# Side-chain replacements in a minibinder against the ABR PH domain

The target is the PH domain of rat active breakpoint cluster region-related protein (ABR).

Target sequence: QLVKDGFLVEMSESSRKLRHVFLFTDVLLCAKLKKTSAGKHQQYDCKWYIPLADLVFPSPEESEASPQVHPFPDHELEDMKVKISALKSEIQKEKANKGQSRAIERLKKKMFENEFLLLLNSPTIPFRIHNRNGKSYLFLLSSDYERSEWREAIQKLQK

Starting binder sequence: GKDYVEFENPDGSITVRIQESPDKKELLVNINRLDYEESDYEADYFLLDYKADEEFQRKLEEVREYLKKNAPGLDVEEIMAAIRKKRKELLAEQ

Computed backbone of the complex, before any changes:
């Protein structure tokens, strides 16, 4: 049964990848959304999973280790947020004026590109988990609150 | 002004950004692959120590090979030239 899901950034070496993470009552599953040619089916490519019985949180010292580099400084991240807001406003103006469909789609594409750039480059809060019978995984989250929510959700199911 | 140089492939799904790292110790190359149609949302980065020439050249070759493999539609040699130019600029600021 699905308990929680969300998009998290998985960090591997120097690569950040957007993942859709699902927390079920007995397993944590990390996946990537696959687009099908038919467009009617959404499929997920399962990257890995951990049975919650095998999921271990690291020591506080390991949990405190941060990634070495934040790719964008805060002012660039704020500029992206402003740009996204401006694009949303422009899209609304084009819709209100019955603007060209092509122009609206171009604006939407630009907006989504900036939103994904923000998602991939904003998270800096490490969230580490270990598979007792496998390897460790590192996520980057946007806040301590988000990290606490995920950790507590998992720990509640492990009891 | 902008503190970075940016390259984008024709449909905008791949961007390469070259800048000083936020901690000002290195040269940062950040590659974003945002292919909405293929649901491929990844960001990779390279940190190059522009003060250590041998290591810089080694890392620069890693960047070249990465771009050839993962950044179709971009002029890899133009990007390489921009990285070397940015290195010169950063060294001159020291």
């Amino acid at each position: 049964q699905l308990v929680k899901d969300g998009f998290l950034v998985e960090m591997s070496e120097s690569s950040r990848k957007l993942r859709h993470v699902f927390l079920f009552t007995d397993v944590l599953l990390c996946a990537k959304l696959k687009k099908t040619s038919a467009g009617k089916h959404q499929q997920y490519d399962c990257k890995w999973y951990i049975p919650l019985a095998d999921l271990v949180f690291p020591s506080p010292e390991e949990s405190e280790a941060s990634p070495q580099v934040h790719p964008f400084p805060d002012h660039e991240l704020e500029d992206m947020k402003v740009k996204i807001s401006a694009l949303k406003s422009e899209i609304q103006k084009e819709k209100a004026n019955k603007g060209q469909s092509r122009a609206i789609e171009r604006l939407k594409k630009k907006m989504f590109e900036n939103e994904f750039l923000l998602l991939l480059n904003s998270p800096t809060i490490p969230f580490r988990i270990h598979n007792r019978n496998g390897k460790s995984y590192l996520f980057l989250l946007s806040s301590d609150y988000e990290r606490s929510e995920w950790r507590e959700a998992i720990q509640k199911l492990q009891k | 002004g902008k503190d970075y140089v940016e390259f984008e492939n024709p449909d905008g799904s791949i961007t390469v950004r070259i800048q000083e790292s936020p901690d000002k110790k290195e040269l940062l190359v950040n590659i974003n692959r945002l292919d909405y149609e293929e649901s491929d949302y990844e960001a990779d980065y390279f940190l190059l120590d522009y003060k250590a020439d041998e290591e810089f050249q080694r890392k620069l070759e890693e960047v070249r090979e990465y771009l050839k493999k993962n950044a179709p539609g971009l002029d890899v040699e133009e990007i390489m030239a921009a990285i070397r130019k940015k290195r010169k600029e950063l060294l001159a600021e020291q």

Every structure and binding outcome described here is a computational prediction, not a measurement.

## 1. N30V

The starting binder is the first template, meaning the best design so far. N30V replaces an asparagine on its third strand that hydrogen-bonds to target N121. Predicted affinity is essentially unchanged, and the template is retained. Valine gives up the hydrogen bond and only grazes target P71, which suggests that this bond contributes little overall.

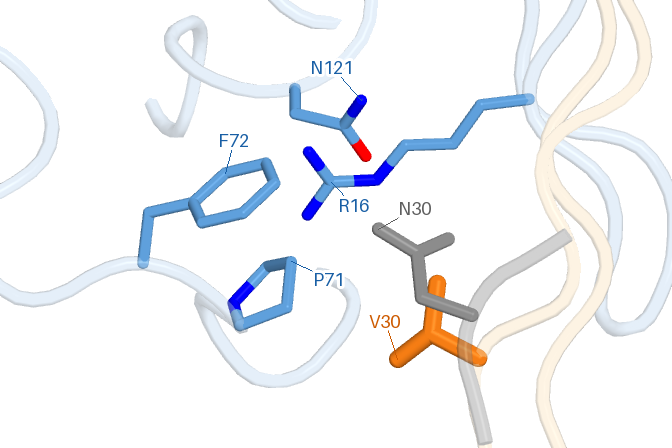
N30V with target R16, P71, F72 and N121; close-ups show the old side chain in gray, the new one in orange and target residues in blue. Throughout, dashed lines are the polar contacts of just the one model drawn; the description keeps to bonds found in a majority of the models.

## 2. A43L

Binder A43, on the fourth strand, forms a backbone hydrogen bond with target R16 and rests against target L120. Replacing it with leucine gives a predicted loss, so alanine stays. The variant cannot be placed reliably on the target. The larger side chain may not fit where the two backbones pair.

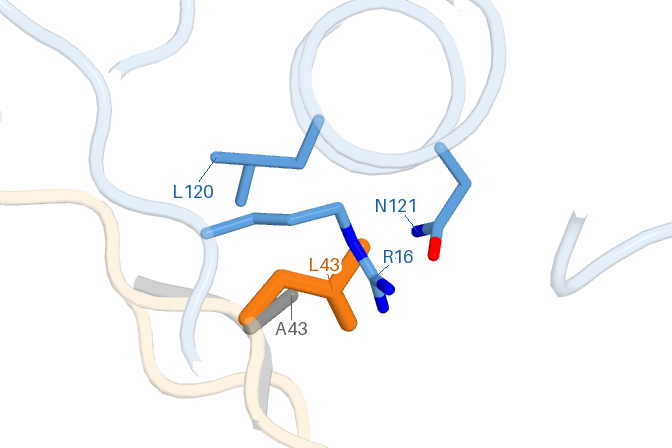
A43L superimposed on the template's pose, with target R16, L120 and N121.

## 3. D44K

D44K reverses the charge of a fourth-strand aspartate that touches and hydrogen-bonds to target S15. Predicted affinity increases greatly, and the variant becomes the template. The lysine lies along target S14 and S15 and hydrogen-bonds to the backbone of target E13. Binder E38 and E42 also gain hydrogen bonds, to target K32 and S15 respectively. A long, positive side chain probably suits this loop because it reaches the backbone and removes a negative charge near the acidic E13.

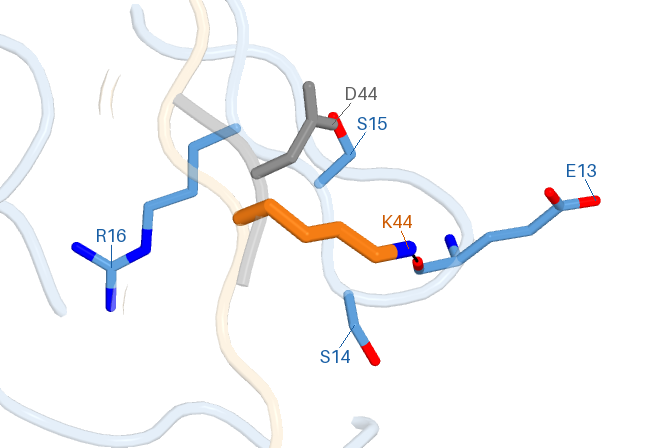
D44K with target E13, S14, S15 and R16.

## 4. E42F

On the same strand, binder E42 now hydrogen-bonds to target S15 and lies against target K17. Phenylalanine here produces a large predicted loss and is not kept. The ring still meets K17, but the bond to S15 disappears, as does that between binder E38 and target K32. Nonpolar contact seems a poor substitute for a hydrogen-bonding acid beside a lysine.

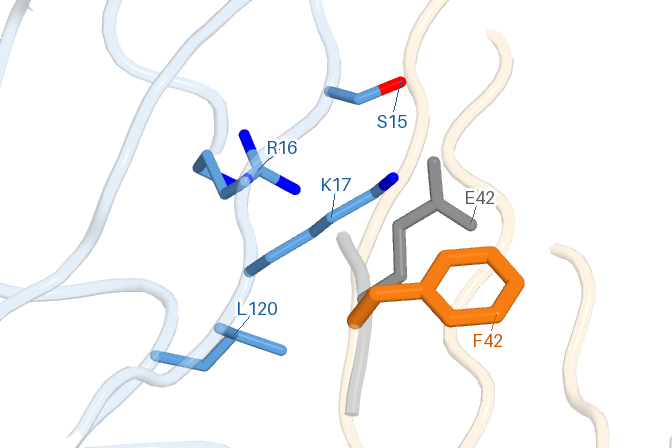
E42F with target S15, R16, K17 and L120.

## 5. Y45Q

Y45Q replaces a fourth-strand tyrosine that pairs with the backbone of target S14, contacts target R16, H70 and F72, and hydrogen-bonds to target N121. Predicted affinity decreases sharply, leaving the template as it is. No dependable pose emerges, so the new contacts are unknown. The broad aromatic ring plausibly provides packing that a flexible amide cannot.

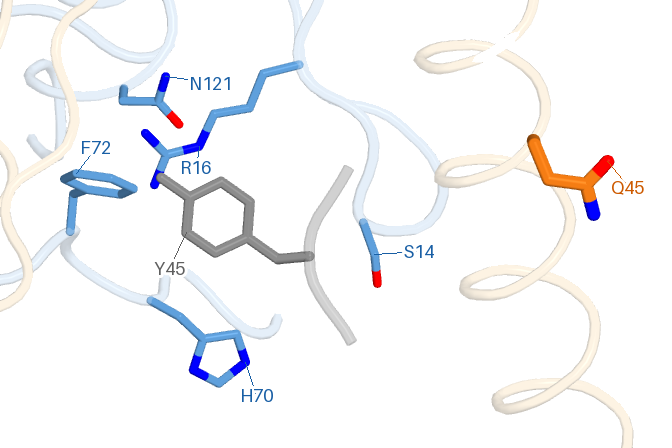
Y45Q superimposed on the template's pose, with target S14, R16, H70, F72 and N121.

## 6. A43Y

This step puts tyrosine in place of binder A43, which pairs with target R16 and touches target L120. The result is a large predicted loss, and alanine is retained. Tyrosine preserves the backbone bond but contacts target F72 and N121 instead of L120, while binder N32 loses its hydrogen bond to N121. As with leucine, bulk is the likely problem, here disturbing neighboring contacts.

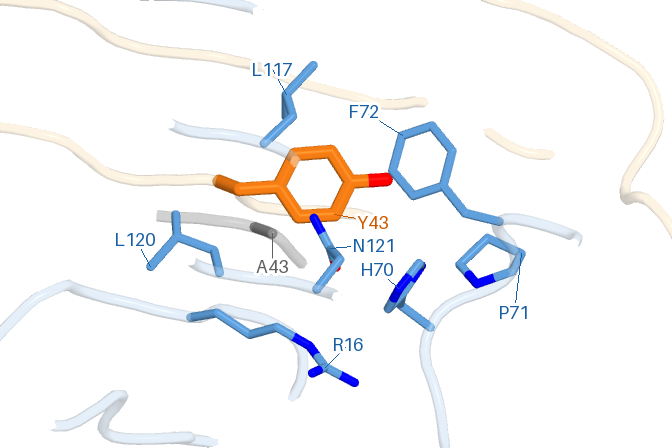
A43Y with target R16, H70, P71, F72, L117, L120 and N121.

## 7. N30I

In the current template, binder N30 touches target F72 and hydrogen-bonds to target N121. With isoleucine in its place, predicted affinity holds steady, and the replacement is not adopted. Isoleucine maintains the F72 contact without the hydrogen bond. Together with N30V, this suggests that a branched hydrophobic residue serves about as well as the amide.

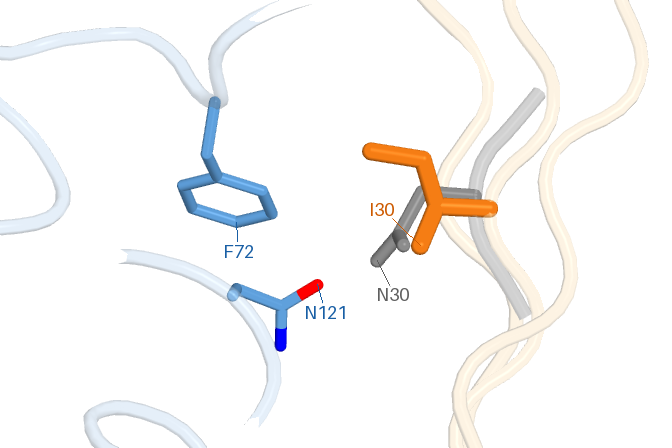
N30I with target F72 and N121.

## 8. Y36I

Y36I changes a binder loop residue that leans on F116 in a target helix. A large predicted loss follows, and tyrosine stays. Isoleucine still touches F116, but target K32 loses both its hydrogen bond with binder E38 and its salt bridge with binder D40. A side chain that branches close to the backbone may reshape the loop and displace the residues that follow it.

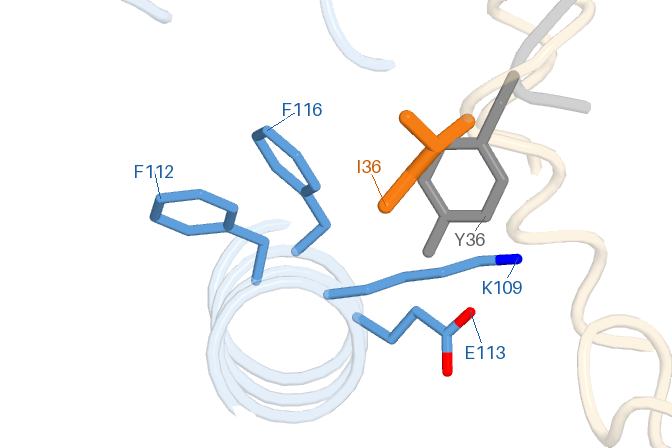
Y36I with target K109, F112, E113 and F116.

## 9. A43E

A43E introduces an acid where the binder's alanine meets target L120 and the backbone of target R16. Predicted affinity decreases greatly, so the template stands. The variant's position on the target is uncertain. Aliphatic, aromatic and acidic replacements all give predicted losses here, which points to their shared feature, greater size, as the probable cause.

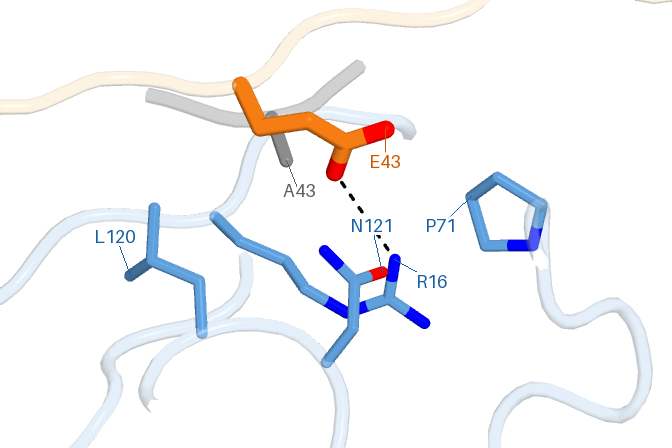
A43E with target R16, P71, L120 and N121.

## 10. E8K

Binder E8, on the first strand, has no consistent contact with the target. Changing it to lysine brings a predicted gain, and E8K joins D44K in the template. The lysine forms a salt bridge with target E113, and packing shifts elsewhere, with binder L28 now reaching target V69. The likely benefit is that an attractive charge replaces a repulsive one near an acidic spot on the helix.

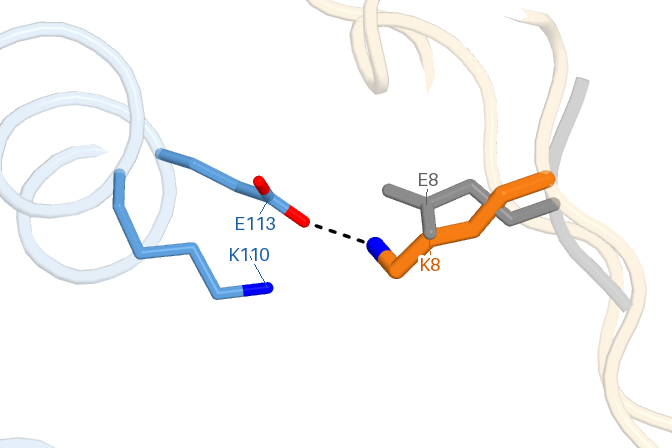
E8K with target K110 and E113.

## 11. S39G

S39G removes a fourth-strand side chain that hydrogen-bonds to the backbone of target L33. There is no appreciable change in predicted affinity, and serine remains. Glycine makes only glancing contact with target K32, L33 and K34, while binder Y45 exchanges some of its partners. The serine's bond appears dispensable, although those shifts could be compensating for it.

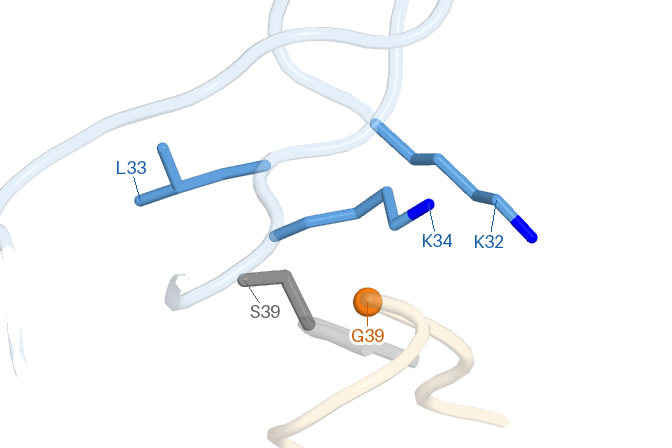
S39G with target K32, L33 and K34.

## 12. E37Q

E37Q neutralizes a binder loop glutamate that only brushes target K35. Predicted affinity decreases, and the template keeps glutamate. Glutamine has the same marginal contact, so the contacts do not readily explain the result. Weaker electrostatic attraction to the target's lysine-rich segment around K35 is one possibility.

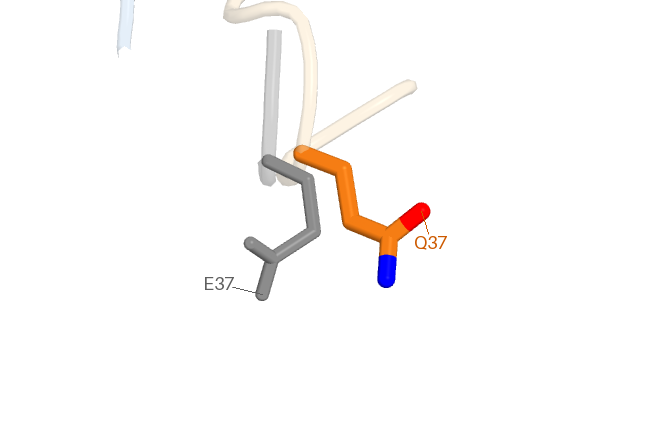
E37Q, with no target residue near enough to be drawn.

## 13. K44E

Binder K44 hydrogen-bonds to the backbone of target E13 and sits against target S15. Its replacement by glutamate causes a large predicted loss, so lysine is kept. Glutamate still touches S15 and hydrogen-bonds to target S14, but the E13 bond is absent, as is the bond from binder E38 to target K32. Both acids rank far below lysine here, suggesting that charge matters more than simply having a hydrogen bond to this loop.

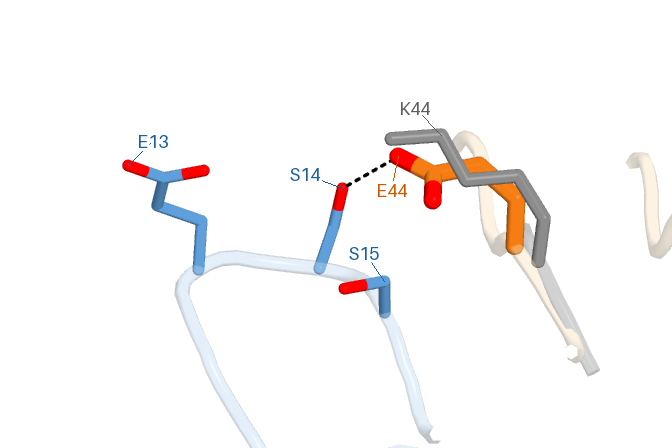
K44E with target E13, S14 and S15.

## 14. Y36W

Y36W enlarges the binder's aromatic loop residue, which in this template contacts target F112 and F116. Predicted affinity stays about level, and the template is unchanged. Tryptophan holds both contacts and adds target E113, but the salt bridge from binder K8 to E113 is lost amid other rearrangements. These changes may cancel. Comparison with Y36I suggests that the position prefers an aromatic ring.

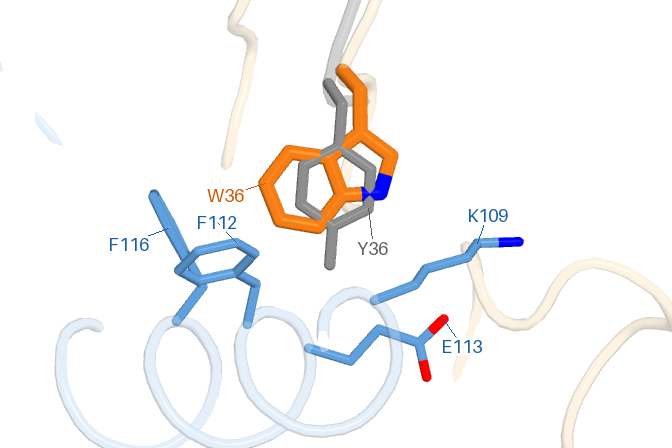
Y36W with target K109, F112, E113 and F116.

## 15. P22Y

This step substitutes tyrosine for binder P22, a loop residue in faint contact with target H70. The outcome is a predicted loss, and proline stays. Tyrosine settles against target H70 and P73, while binder L28 loses contact with target V69. The added packing may not make up for losing proline's restraint on the loop.

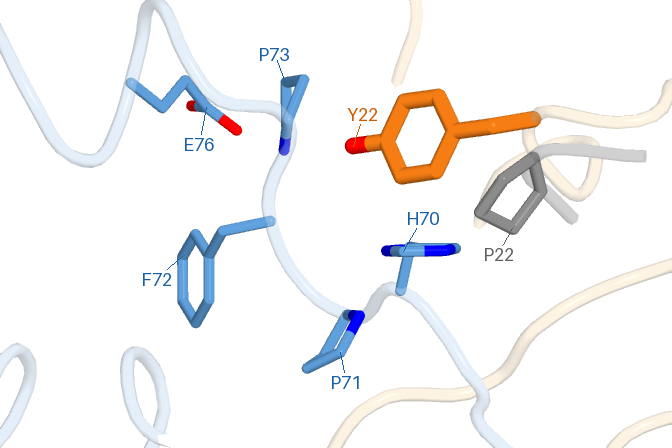
P22Y with target H70, P71, F72, P73 and E76.

## 16. L34F

Binder L34 projects from the third strand onto target E113 and F116. With phenylalanine at this position, predicted affinity increases, and L34F is carried into the template. The ring keeps both contacts and extends to target L117 and L120. It probably covers the hydrophobic face of this helix more fully than leucine does, and no contacts are lost elsewhere.

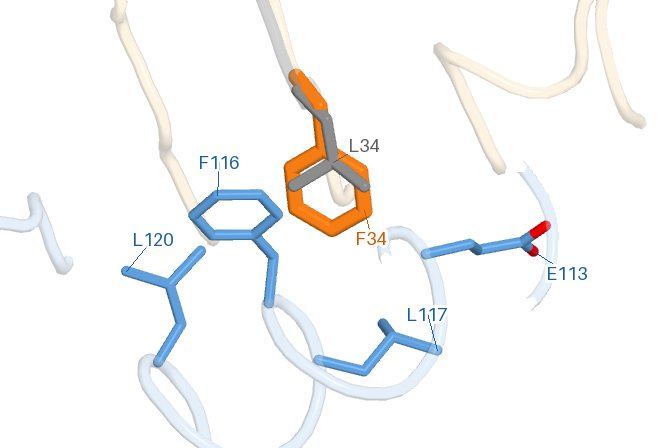
L34F with target E113, F116, L117 and L120.

## 17. E42Q

E42Q preserves the approximate shape of the binder glutamate that hydrogen-bonds to target S15 and touches target K17, but removes its charge. Predicted affinity decreases steeply, and the replacement is dropped. Glutamine stays against K17 without bonding to S15, and binder L28 and N30 lose contact with target P71. Since both glutamine and phenylalanine give large predicted losses, the carboxylate itself is probably what matters.

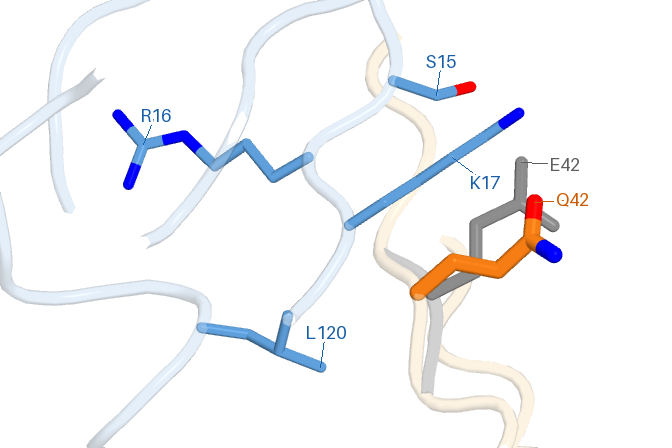
E42Q with target S15, R16, K17 and L120.

## 18. E38D

E38D shortens a binder loop residue whose backbone hydrogen-bonds to target K32. The replacement is neutral for predicted affinity and is not carried forward. Aspartate makes the same bond and carries the same charge, which likely explains why side-chain length matters little here.

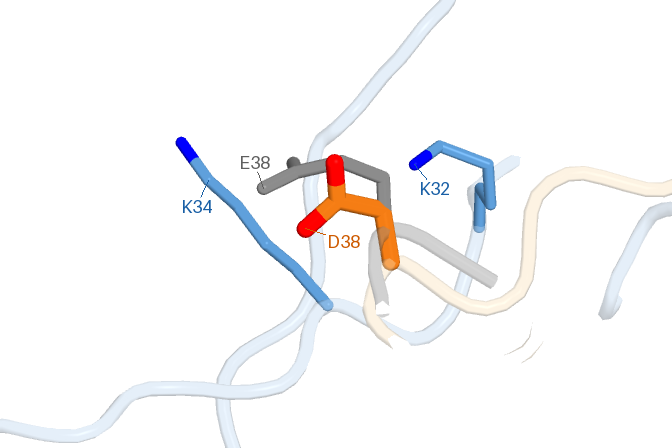
E38D with target K32 and K34.

## Final design and target preferences

The best design is the template from step 16, which combines D44K, E8K and L34F. It shows a large predicted gain over the starting binder, and its interface is modelled with confidence.

Final binder sequence: GKDYVEFKNPDGSITVRIQESPDKKELLVNINRFDYEESDYEAKYFLLDYKADEEFQRKLEEVREYLKKNAPGLDVEEIMAAIRKKRKELLAEQ

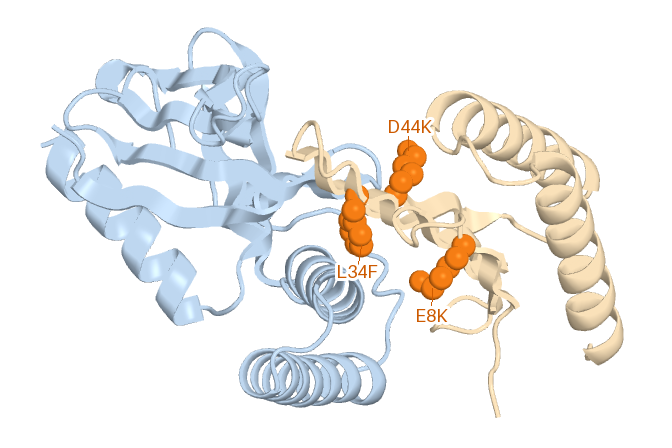
The final complex, with the target in pale blue, the binder in pale orange and the side chains that differ from the start as orange spheres.

The predictions favor a binder whose fourth strand pairs with the target backbone, joining binder Y41, A43 and Y45 to target L18, R16 and S14. Along this strand they favor glutamate at position 42 beside target S15 and K17, a small alanine at 43, lysine at 44 near target E13, and tyrosine at 45. Against the target helix carrying F116, they favor phenylalanine at binder position 34, an aromatic ring at 36 and a positive charge at 8 opposite target E113. Acidic binder residues suit the lysine-rich segment, where E37 and D40 form salt bridges with target K35 and K32 in the final model.

Binder positions 30, 38 and 39 tolerate the replacements tested without a predicted gain. The changes to avoid, according to the predictions, are added bulk at 43, an acid at 44, removal of the charge at 37 or 42, loss of the ring at 36 or 45, and tyrosine in place of the loop proline at 22.